Shaping a minibinder for an Aspergillus CENP-V/GFA protein

An arginine stands out on a loop at the edge of this site, beside strands bearing both hydrophobic and positively charged side chains. The target is a CENP-V/GFA domain-containing protein from Aspergillus, possibly just one domain of it, and the binder has 63 residues.

Target: MPYIGQCNCASVRISLPQPPANSVICHCTNCKKAGGGLFSVNYLVDENDMTVEDPNEVKKVYQDPNTRSGNKISRHFCSSCGSPLYTLTPGRPGKAFLKAPLFESIAPPSMAVFEEKQEAWAKVHL

Starting binder: VNEASFSPRELLEDSEALDEEEFAMLLAEFGGDRDYDRLFDEDGRLSEKEAKRFEKLYRRFAQ

Structure prediction before any mutation:
Amino acid sequence: MPYIGQCNCASVRISLPQPPANSVICHCTNCKKAGGGLFSVNYLVDENDMTVEDPNEVKKVYQDPNTRSGNKISRHFCSSCGSPLYTLTPGRPGKAFLKAPLFESIAPPSMAVFEEKQEAWAKVHL
Amino acid sequence: VNEASFSPRELLEDSEALDEEEFAMLLAEFGGDRDYDRLFDEDGRLSEKEAKRFEKLYRRFAQ
């Protein structure tokens, strides 16, 4: 059964052939800003496994130059509702960091990175 | 190259080859479906076998 998610306004739908086994939490500052939360929850997927349906052409890309590497990270988002969708980097062609909250059932995280940036008043149990 | 250069945390601290989000992608690919924490010893170091695998992935990301 395909695993289907959508942005808040449902204009952009993204599907995978099957749900991922696990997700990854990232506490970095850019993830917090991009999503407006205390951390991001992501699936590392092959770009070719994602089917992106955007019939109204509302998905946009922000080429984020604010990176330590100097690479511009491509942040794909819905311009109609603001939902972050996935990121790409020239540093790893062919892979995407897909935002797990687009999906109703979210696979549990197998790891969290940059936990030292976690707010002291919030704890995440893996 | 010393053993410290194969520690993921020390590699990030010593290099600006990867952004933090790119490093998270690298670690996600490295861990896969495995128990990520079990791959490291008490000091946060990888076995020689895993360190070679990590270095191969790192080169792909950092080019």

All structures and binding effects here are model predictions, not experimental findings. Every change is to the binder, and each variant is built on and compared with the reference, the best design so far.

Problem: Binder Glu21, in the second helix, forms salt bridges with target Arg75 and Lys99, hydrogen-bonds to Thr87 and rests on Cys31. Binder Phe23 lies against target Phe114, while loop residue Glu16 hardly makes contact. Is Glu16→Asp + Glu21→Tyr + Phe23→Met predicted to strengthen or weaken binding?

Solution: It is predicted to weaken it greatly, and no reliable bound structure emerges. Losing the charge that pairs with two basic side chains is a plausible cause, though the changes cannot be separated.

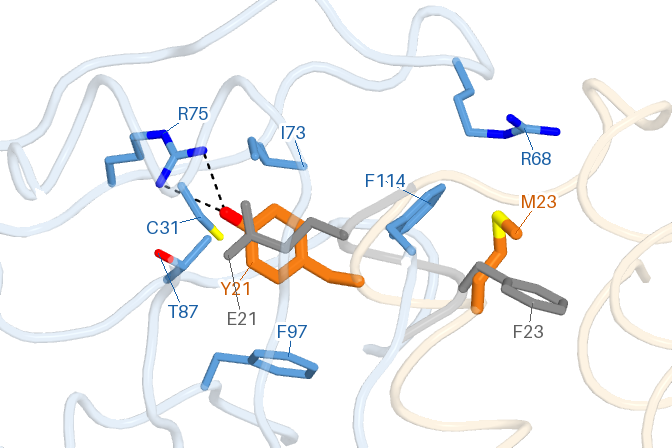
Glu21→Tyr + Phe23→Met near target Arg75, Thr87 and Phe114, with old side chains gray, new ones orange and target residues blue. Here and below, any dashes link polar atoms that lie close in one sampled model; the text follows the consensus of the predictions, so the two can differ.

Problem: Binder Glu21 holds those salt bridges, while the terminal Gln63 has no lasting contact. Would Glu21→Arg + Gln63→Leu make the binder better?

Solution: Probably not; it looks worse, and its placement is uncertain. Arginine would bring positive charge toward target Arg75 and Lys99, likely turning attraction into repulsion.

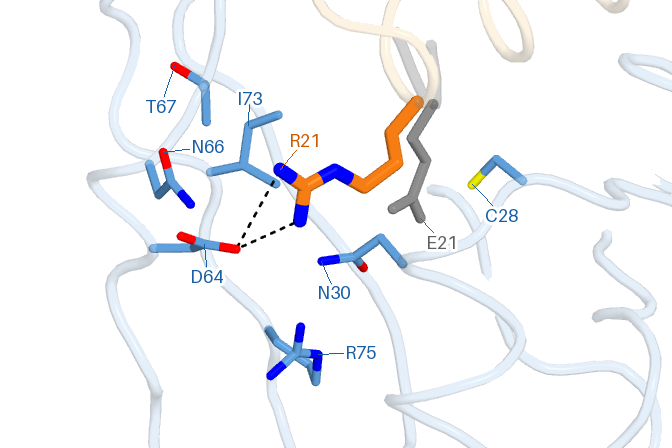
Glu21→Arg with target Asn30, Ile73 and Arg75.

Problem: In the binder's loop, the Ser15 backbone hydrogen-bonds to target Arg68, and Leu18 grazes Arg68 and Ser69. Would Ser15→Lys + Leu18→Ile be expected to bind better or worse than the reference?

Solution: Neither; about the same, so the reference stays. Lys15 makes no lasting contact, Ile18 remains peripheral, and binder Leu12 stops resting on target Arg68. The lost contacts appear dispensable here.

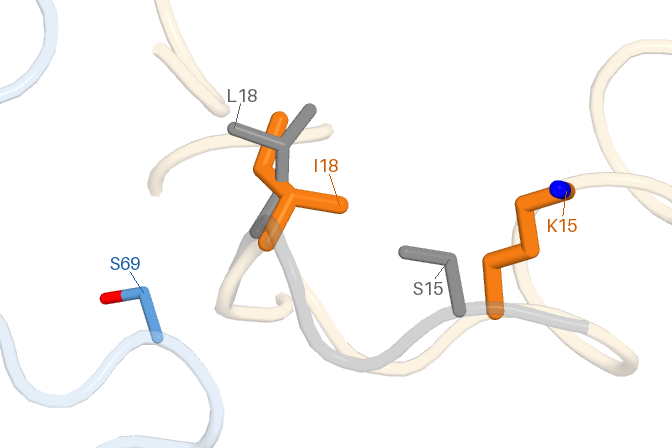
Ser15→Lys + Leu18→Ile near target Ser69.

Problem: Next to binder Glu21, Glu20 pairs with target Lys117 and leans on Cys28 and Phe114. Binder Tyr36, in a later loop, touches target Met111. Is Glu20→Asp + Glu21→Phe + Tyr36→Glu predicted to retain less affinity?

Solution: Yes, far less, with no dependable binding pose. Phenylalanine cannot replace the salt bridges of Glu21, although shortening residue 20 or putting a charge beside target Met111 may also contribute.

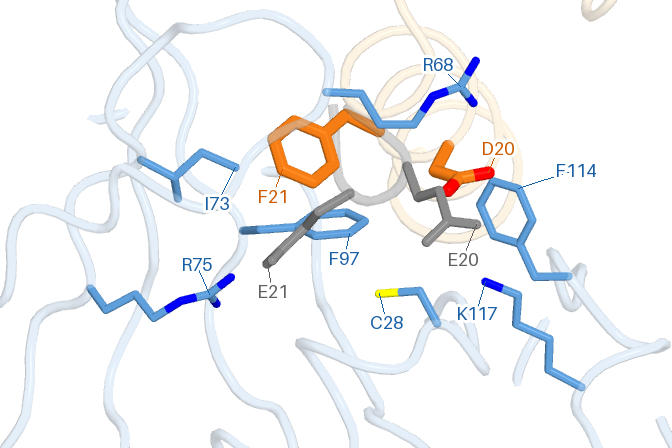
Glu20→Asp + Glu21→Phe overlaid on the reference pose, with target Arg75, Phe114 and Lys117.

Problem: Binder loop residue Asp33 skims target Ala21 and Asn22, and binder Tyr36 rests on target Met111. Is Asp33→Glu + Tyr36→Phe predicted to strengthen or weaken binding?

Solution: Neither; predicted binding stays about the same, and the changes are dropped. The longer Glu33 reaches target Ala21 and Phe36 keeps the Met111 contact, suggesting the tyrosine hydroxyl adds little.

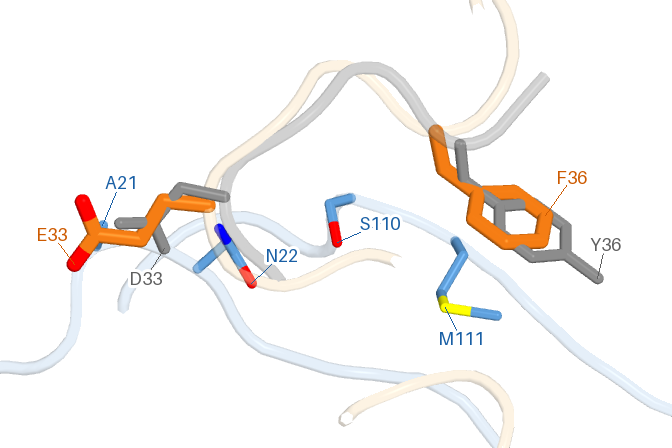
Asp33→Glu + Tyr36→Phe with target Ala21, Asn22 and Met111.

Problem: On the binder's second helix, Glu22 hydrogen-bonds to target Ser69, Asn71 and Thr89, and Leu27 sits against target Val113. Would Glu22→Asp + Leu27→Thr make the binder better?

Solution: Probably not; it looks worse. Asp22 keeps only Thr89, presumably lacking the reach for the others. Thr27 touches target Met111 and Val113, but is more polar and less suited to a helix than leucine. Either change could be responsible.

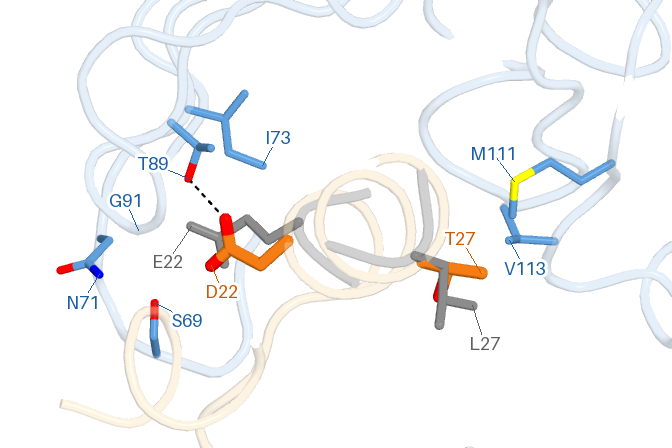
Glu22→Asp + Leu27→Thr with target Ser69, Asn71, Thr89 and Val113.

Problem: Binder Leu27 meets target Val113, while binder Asp33 sits at the fringe near target Asn22. Would Leu27→Met + Asp33→Gly be expected to bind better or worse?

Solution: Better, and this variant becomes the reference. Met27 spans target Met111 and Val113, and Gly33 barely makes contact. Binder Tyr36 trades its Met111 contact for a backbone-to-backbone hydrogen bond with target Ser110. Flexible methionine may suit this hydrophobic strand, or glycine may let the loop settle.

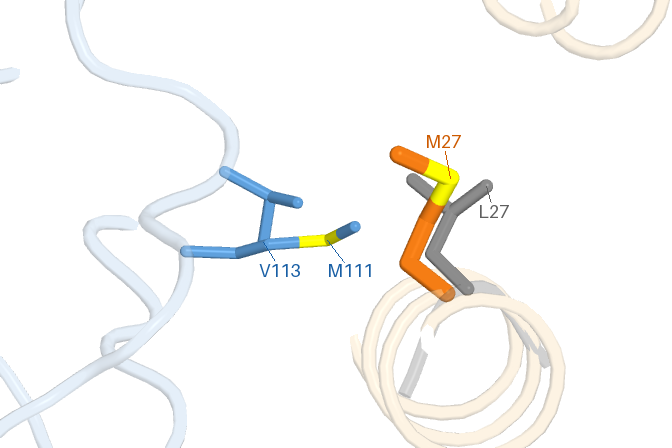
Leu27→Met with target Met111 and Val113.

Problem: Binder Asp19 lies on target Thr67 and Ile73 and hydrogen-bonds to the Arg68 backbone. Binder Ala17 and Gly33 only brush the surface. Is Ala17→Pro + Asp19→Ser + Gly33→Asp predicted to retain less affinity?

Solution: Yes, it retains less. Pro17 gains contact with target Arg68 and a backbone hydrogen bond to Ser69, but Ser19 keeps only Thr67, and Asp33 stays peripheral. Binder Leu12 lets go of target Arg68 and Phe114, perhaps because proline reshapes the neighboring loop.

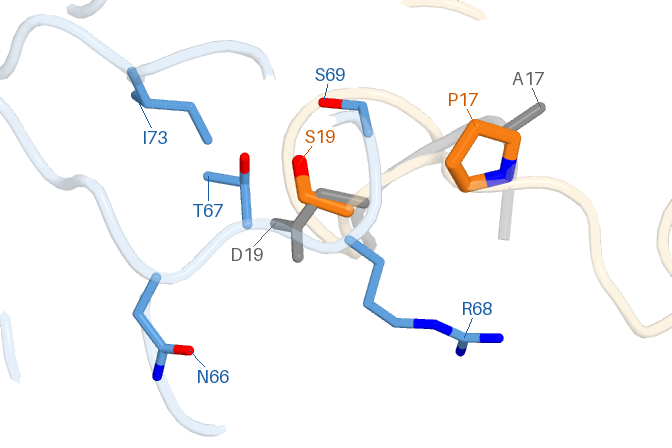
Ala17→Pro + Asp19→Ser with target Thr67, Arg68, Ser69 and Ile73.

Problem: Binder Glu21 pairs with target Arg75 and Lys99, while Arg60, in the binder's third helix, sits near the like-charged target Arg92. Is Glu21→Pro + Arg60→Trp predicted to strengthen or weaken binding?

Solution: It is predicted to weaken it sharply. Trp60 lies against target Arg92, and Pro21 touches target Asn30 and Ile73 but forms no salt bridges. Their loss probably outweighs any relief from repulsion.

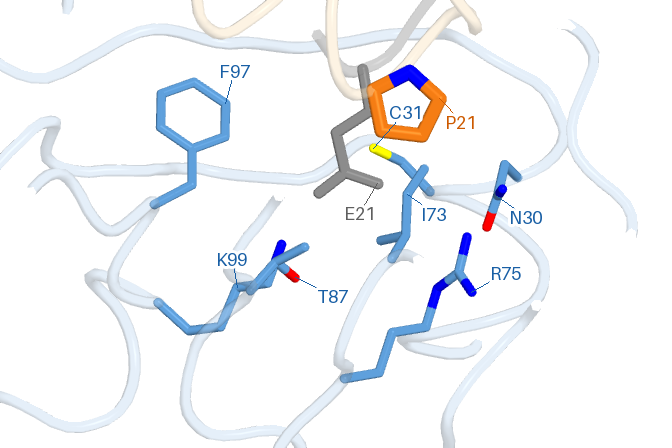
Glu21→Pro with target Asn30, Ile73, Arg75 and Lys99.

Problem: Binder loop residue Glu16 grazes target Arg68 and Ser69, and binder Asp35 grazes target Ser110. Phe61, in the binder's third helix, rests on target Arg92. Would Glu16→Thr + Asp35→Thr + Phe61→Tyr make the binder better?

Solution: Probably, yes, and all three changes carry forward. Tyr61 still rests on target Arg92 and both threonines remain marginal, so the contacts do not explain the gain.

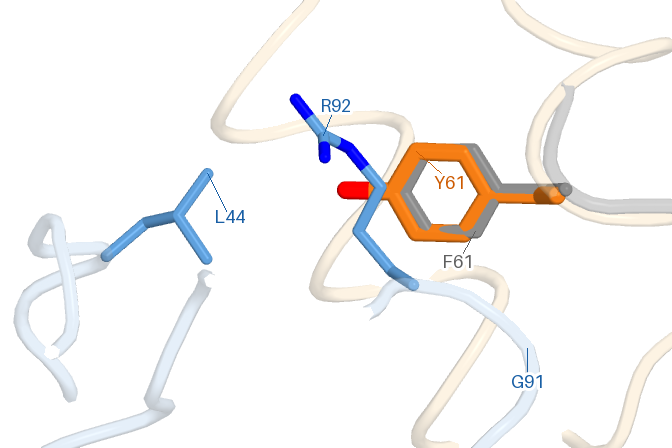
Phe61→Tyr with target Leu44, Gly91 and Arg92.

Problem: Binder Asp19 contacts target Thr67, Arg68 and Ile73. Met25, on the binder's second helix, nestles among target Leu44, Thr89, Lys95 and Phe97. Would Asp19→His + Met25→Leu be expected to bind better or worse?

Solution: Much worse than the reference. His19 finds hydrogen bonds to target Asn30 and Asp64, but binder Leu12 and Ser15 lose theirs to target Arg68. Leu25 gains target Arg92 while giving up Thr89 and Lys95. The bulky histidine may displace the loop, and branched leucine may fit less well than methionine.

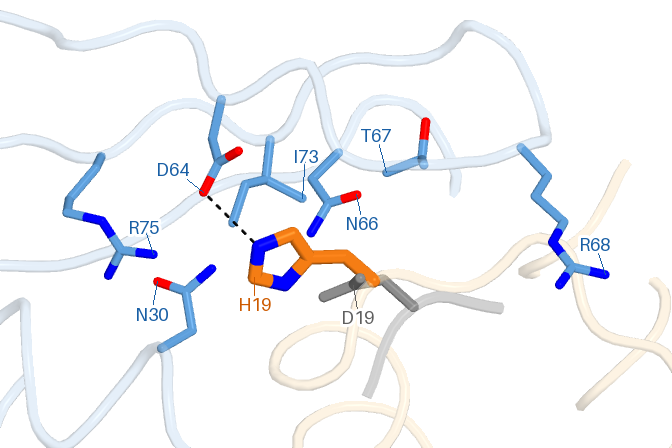
Asp19→His with target Asn30, Asp64, Thr67 and Arg68.

Problem: Binder Ala24, in the second helix, sits against target Cys26 and Phe97, while binder Leu18 skims target Arg68 and Ser69. Is Leu18→Ile + Ala24→Leu predicted to retain less affinity?

Solution: Yes, it retains less, even though Leu24 also reaches target Val24, Ile25 and Val113. Ile18 remains peripheral and was tolerated earlier, so crowding by Leu24 is the likelier cause. More contact need not mean a better fit.

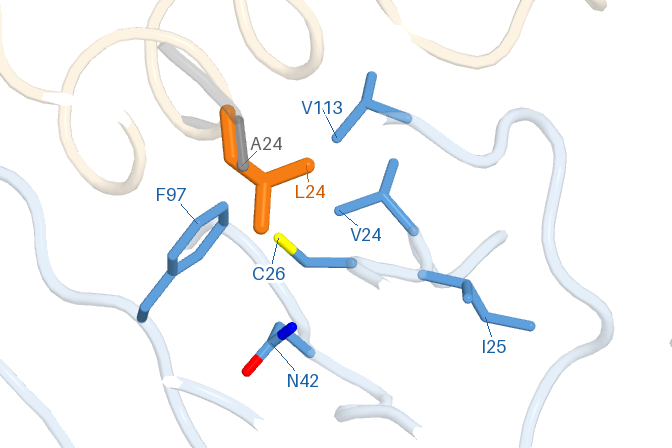
Ala24→Leu with target Val24, Cys26, Phe97 and Val113.

Problem: Leu12, in the binder's first helix, touches target Arg68 and Phe114 and hydrogen-bonds to Arg68 through its backbone. Binder Asp19 lies on target Thr67 and Ile73 and bonds to the Arg68 backbone. Is Leu12→Glu + Asp19→Ala predicted to strengthen or weaken binding?

Solution: It is predicted to strengthen it, giving a new reference. Glu12 keeps the Arg68 bond and adds one to the target Phe114 backbone, despite the like-charged Glu116 nearby. Ala19 stays on Thr67 and Ile73, its backbone now bonding to target Ser69. Binder Leu18 and Glu20 gain hydrogen bonds to target Arg68, though Glu20 loses its salt bridge with Lys117. Better pairing along the target's loop may explain the gain.

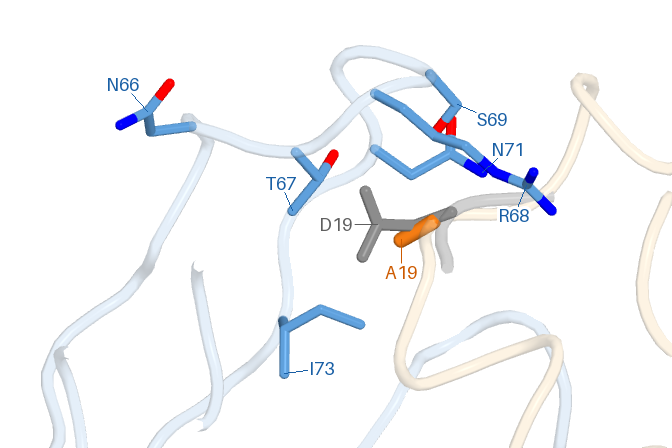
Asp19→Ala with target Thr67, Arg68, Ser69 and Ile73.

Problem: Gly31, ending the binder's second helix, barely reaches target Met111, and loop residue Asp37 has no lasting contact. Would Gly31→Leu + Asp37→Arg make the binder better?

Solution: Probably not; it looks worse. Leu31 settles on target Met111 and Arg37 finds no steady partner. Binder Thr35 loses target Ser110, and binder Tyr36 loses a hydrogen bond to the target Ala112 backbone. Glycine may permit the turn that positions this loop.

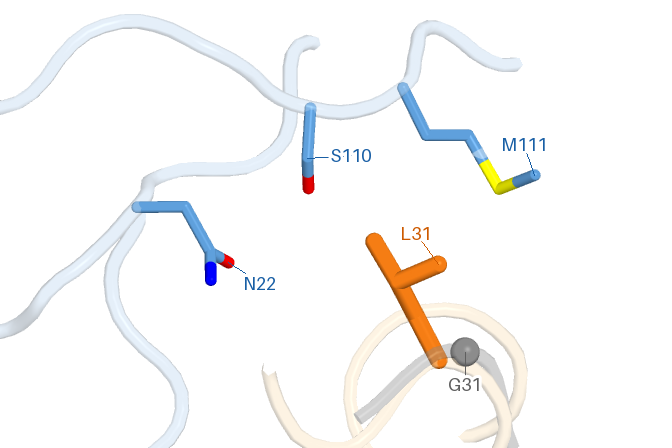
Gly31→Leu with target Asn22, Ser110 and Met111.

Problem: Binder Ala17 skims target Ser69 and Asn71. Binder Glu20 now engages target Cys28, Arg68 and Phe114, and Glu21 keeps its salt bridges. Would Ala17→His + Glu20→Lys + Glu21→Phe be expected to bind better or worse?

Solution: Far worse, with no trustworthy placement. Removing both acids and adding a lysine probably suits this basic surface poorly.

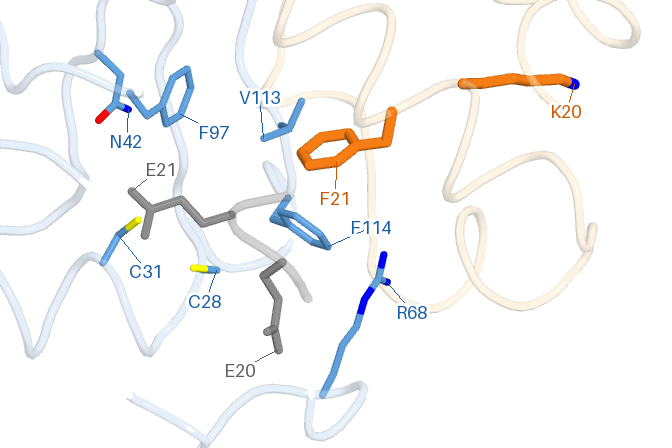
Glu20→Lys + Glu21→Phe overlaid on the reference pose, with target Cys28, Arg68 and Phe114.

Problem: Binder Glu21 engages target Arg75, Thr87 and Lys99, and binder loop residue Leu39 touches target Met111. Is Glu21→Arg + Leu39→Ile predicted to retain less affinity?

Solution: Yes, much less, and the bound structure is unreliable. Leucine to isoleucine is a conservative swap, so charge reversal is the stronger suspect.

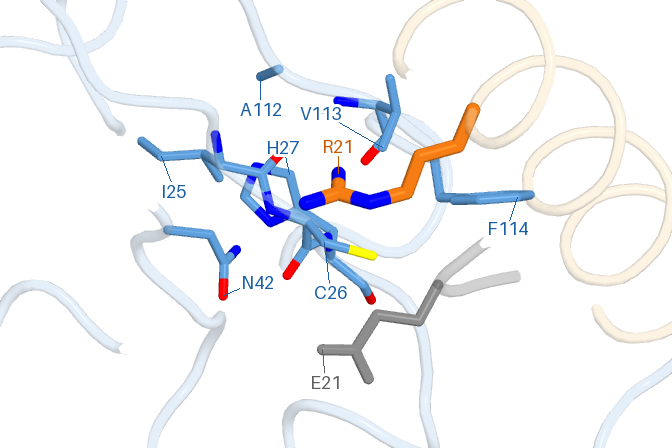
Glu21→Arg overlaid on the reference pose, with target Cys26, His27 and Phe114.

The best design carries Leu12→Glu + Glu16→Thr + Asp19→Ala + Leu27→Met + Asp33→Gly + Asp35→Thr + Phe61→Tyr. It is predicted to bind far better than the start, with a confidently modelled interface.

Final binder: VNEASFSPRELEEDSTALAEEEFAMLMAEFGGGRTYDRLFDEDGRLSEKEAKRFEKLYRRYAQ

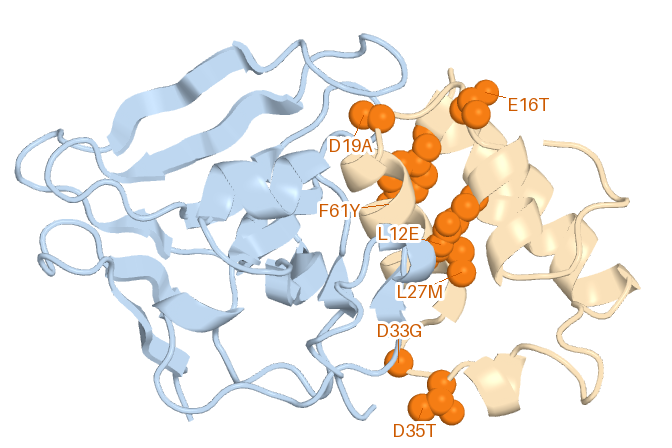
The final complex, with the target pale blue, the binder pale orange and changed side chains as orange spheres.

The predictions favor a binder whose second helix presents glutamate at position 21 to target Arg75, Lys99 and Thr87. Every variant replacing it fares worse, though always alongside other changes. They also favor flanking glutamates: Glu20 beside target Arg68, and Glu22 reaching target Asn71 and Thr89.

On the hydrophobic strands, the preferred binder has small Ala24 against target Cys26 and Phe97, flexible Met25 against Leu44 and Phe97, and Met27 across Met111 and Val113. Around target Arg68, the predictions favor Glu12, compact Ala19 and a binder backbone free to hydrogen-bond. Aromatic residues at binder positions 36 and 61 cover target Met111 and Arg92.

They argue against positive charge at binder positions 20 and 21, shortening Glu22, and adding bulk at 19, 24 or 31, where new contacts come with losses elsewhere.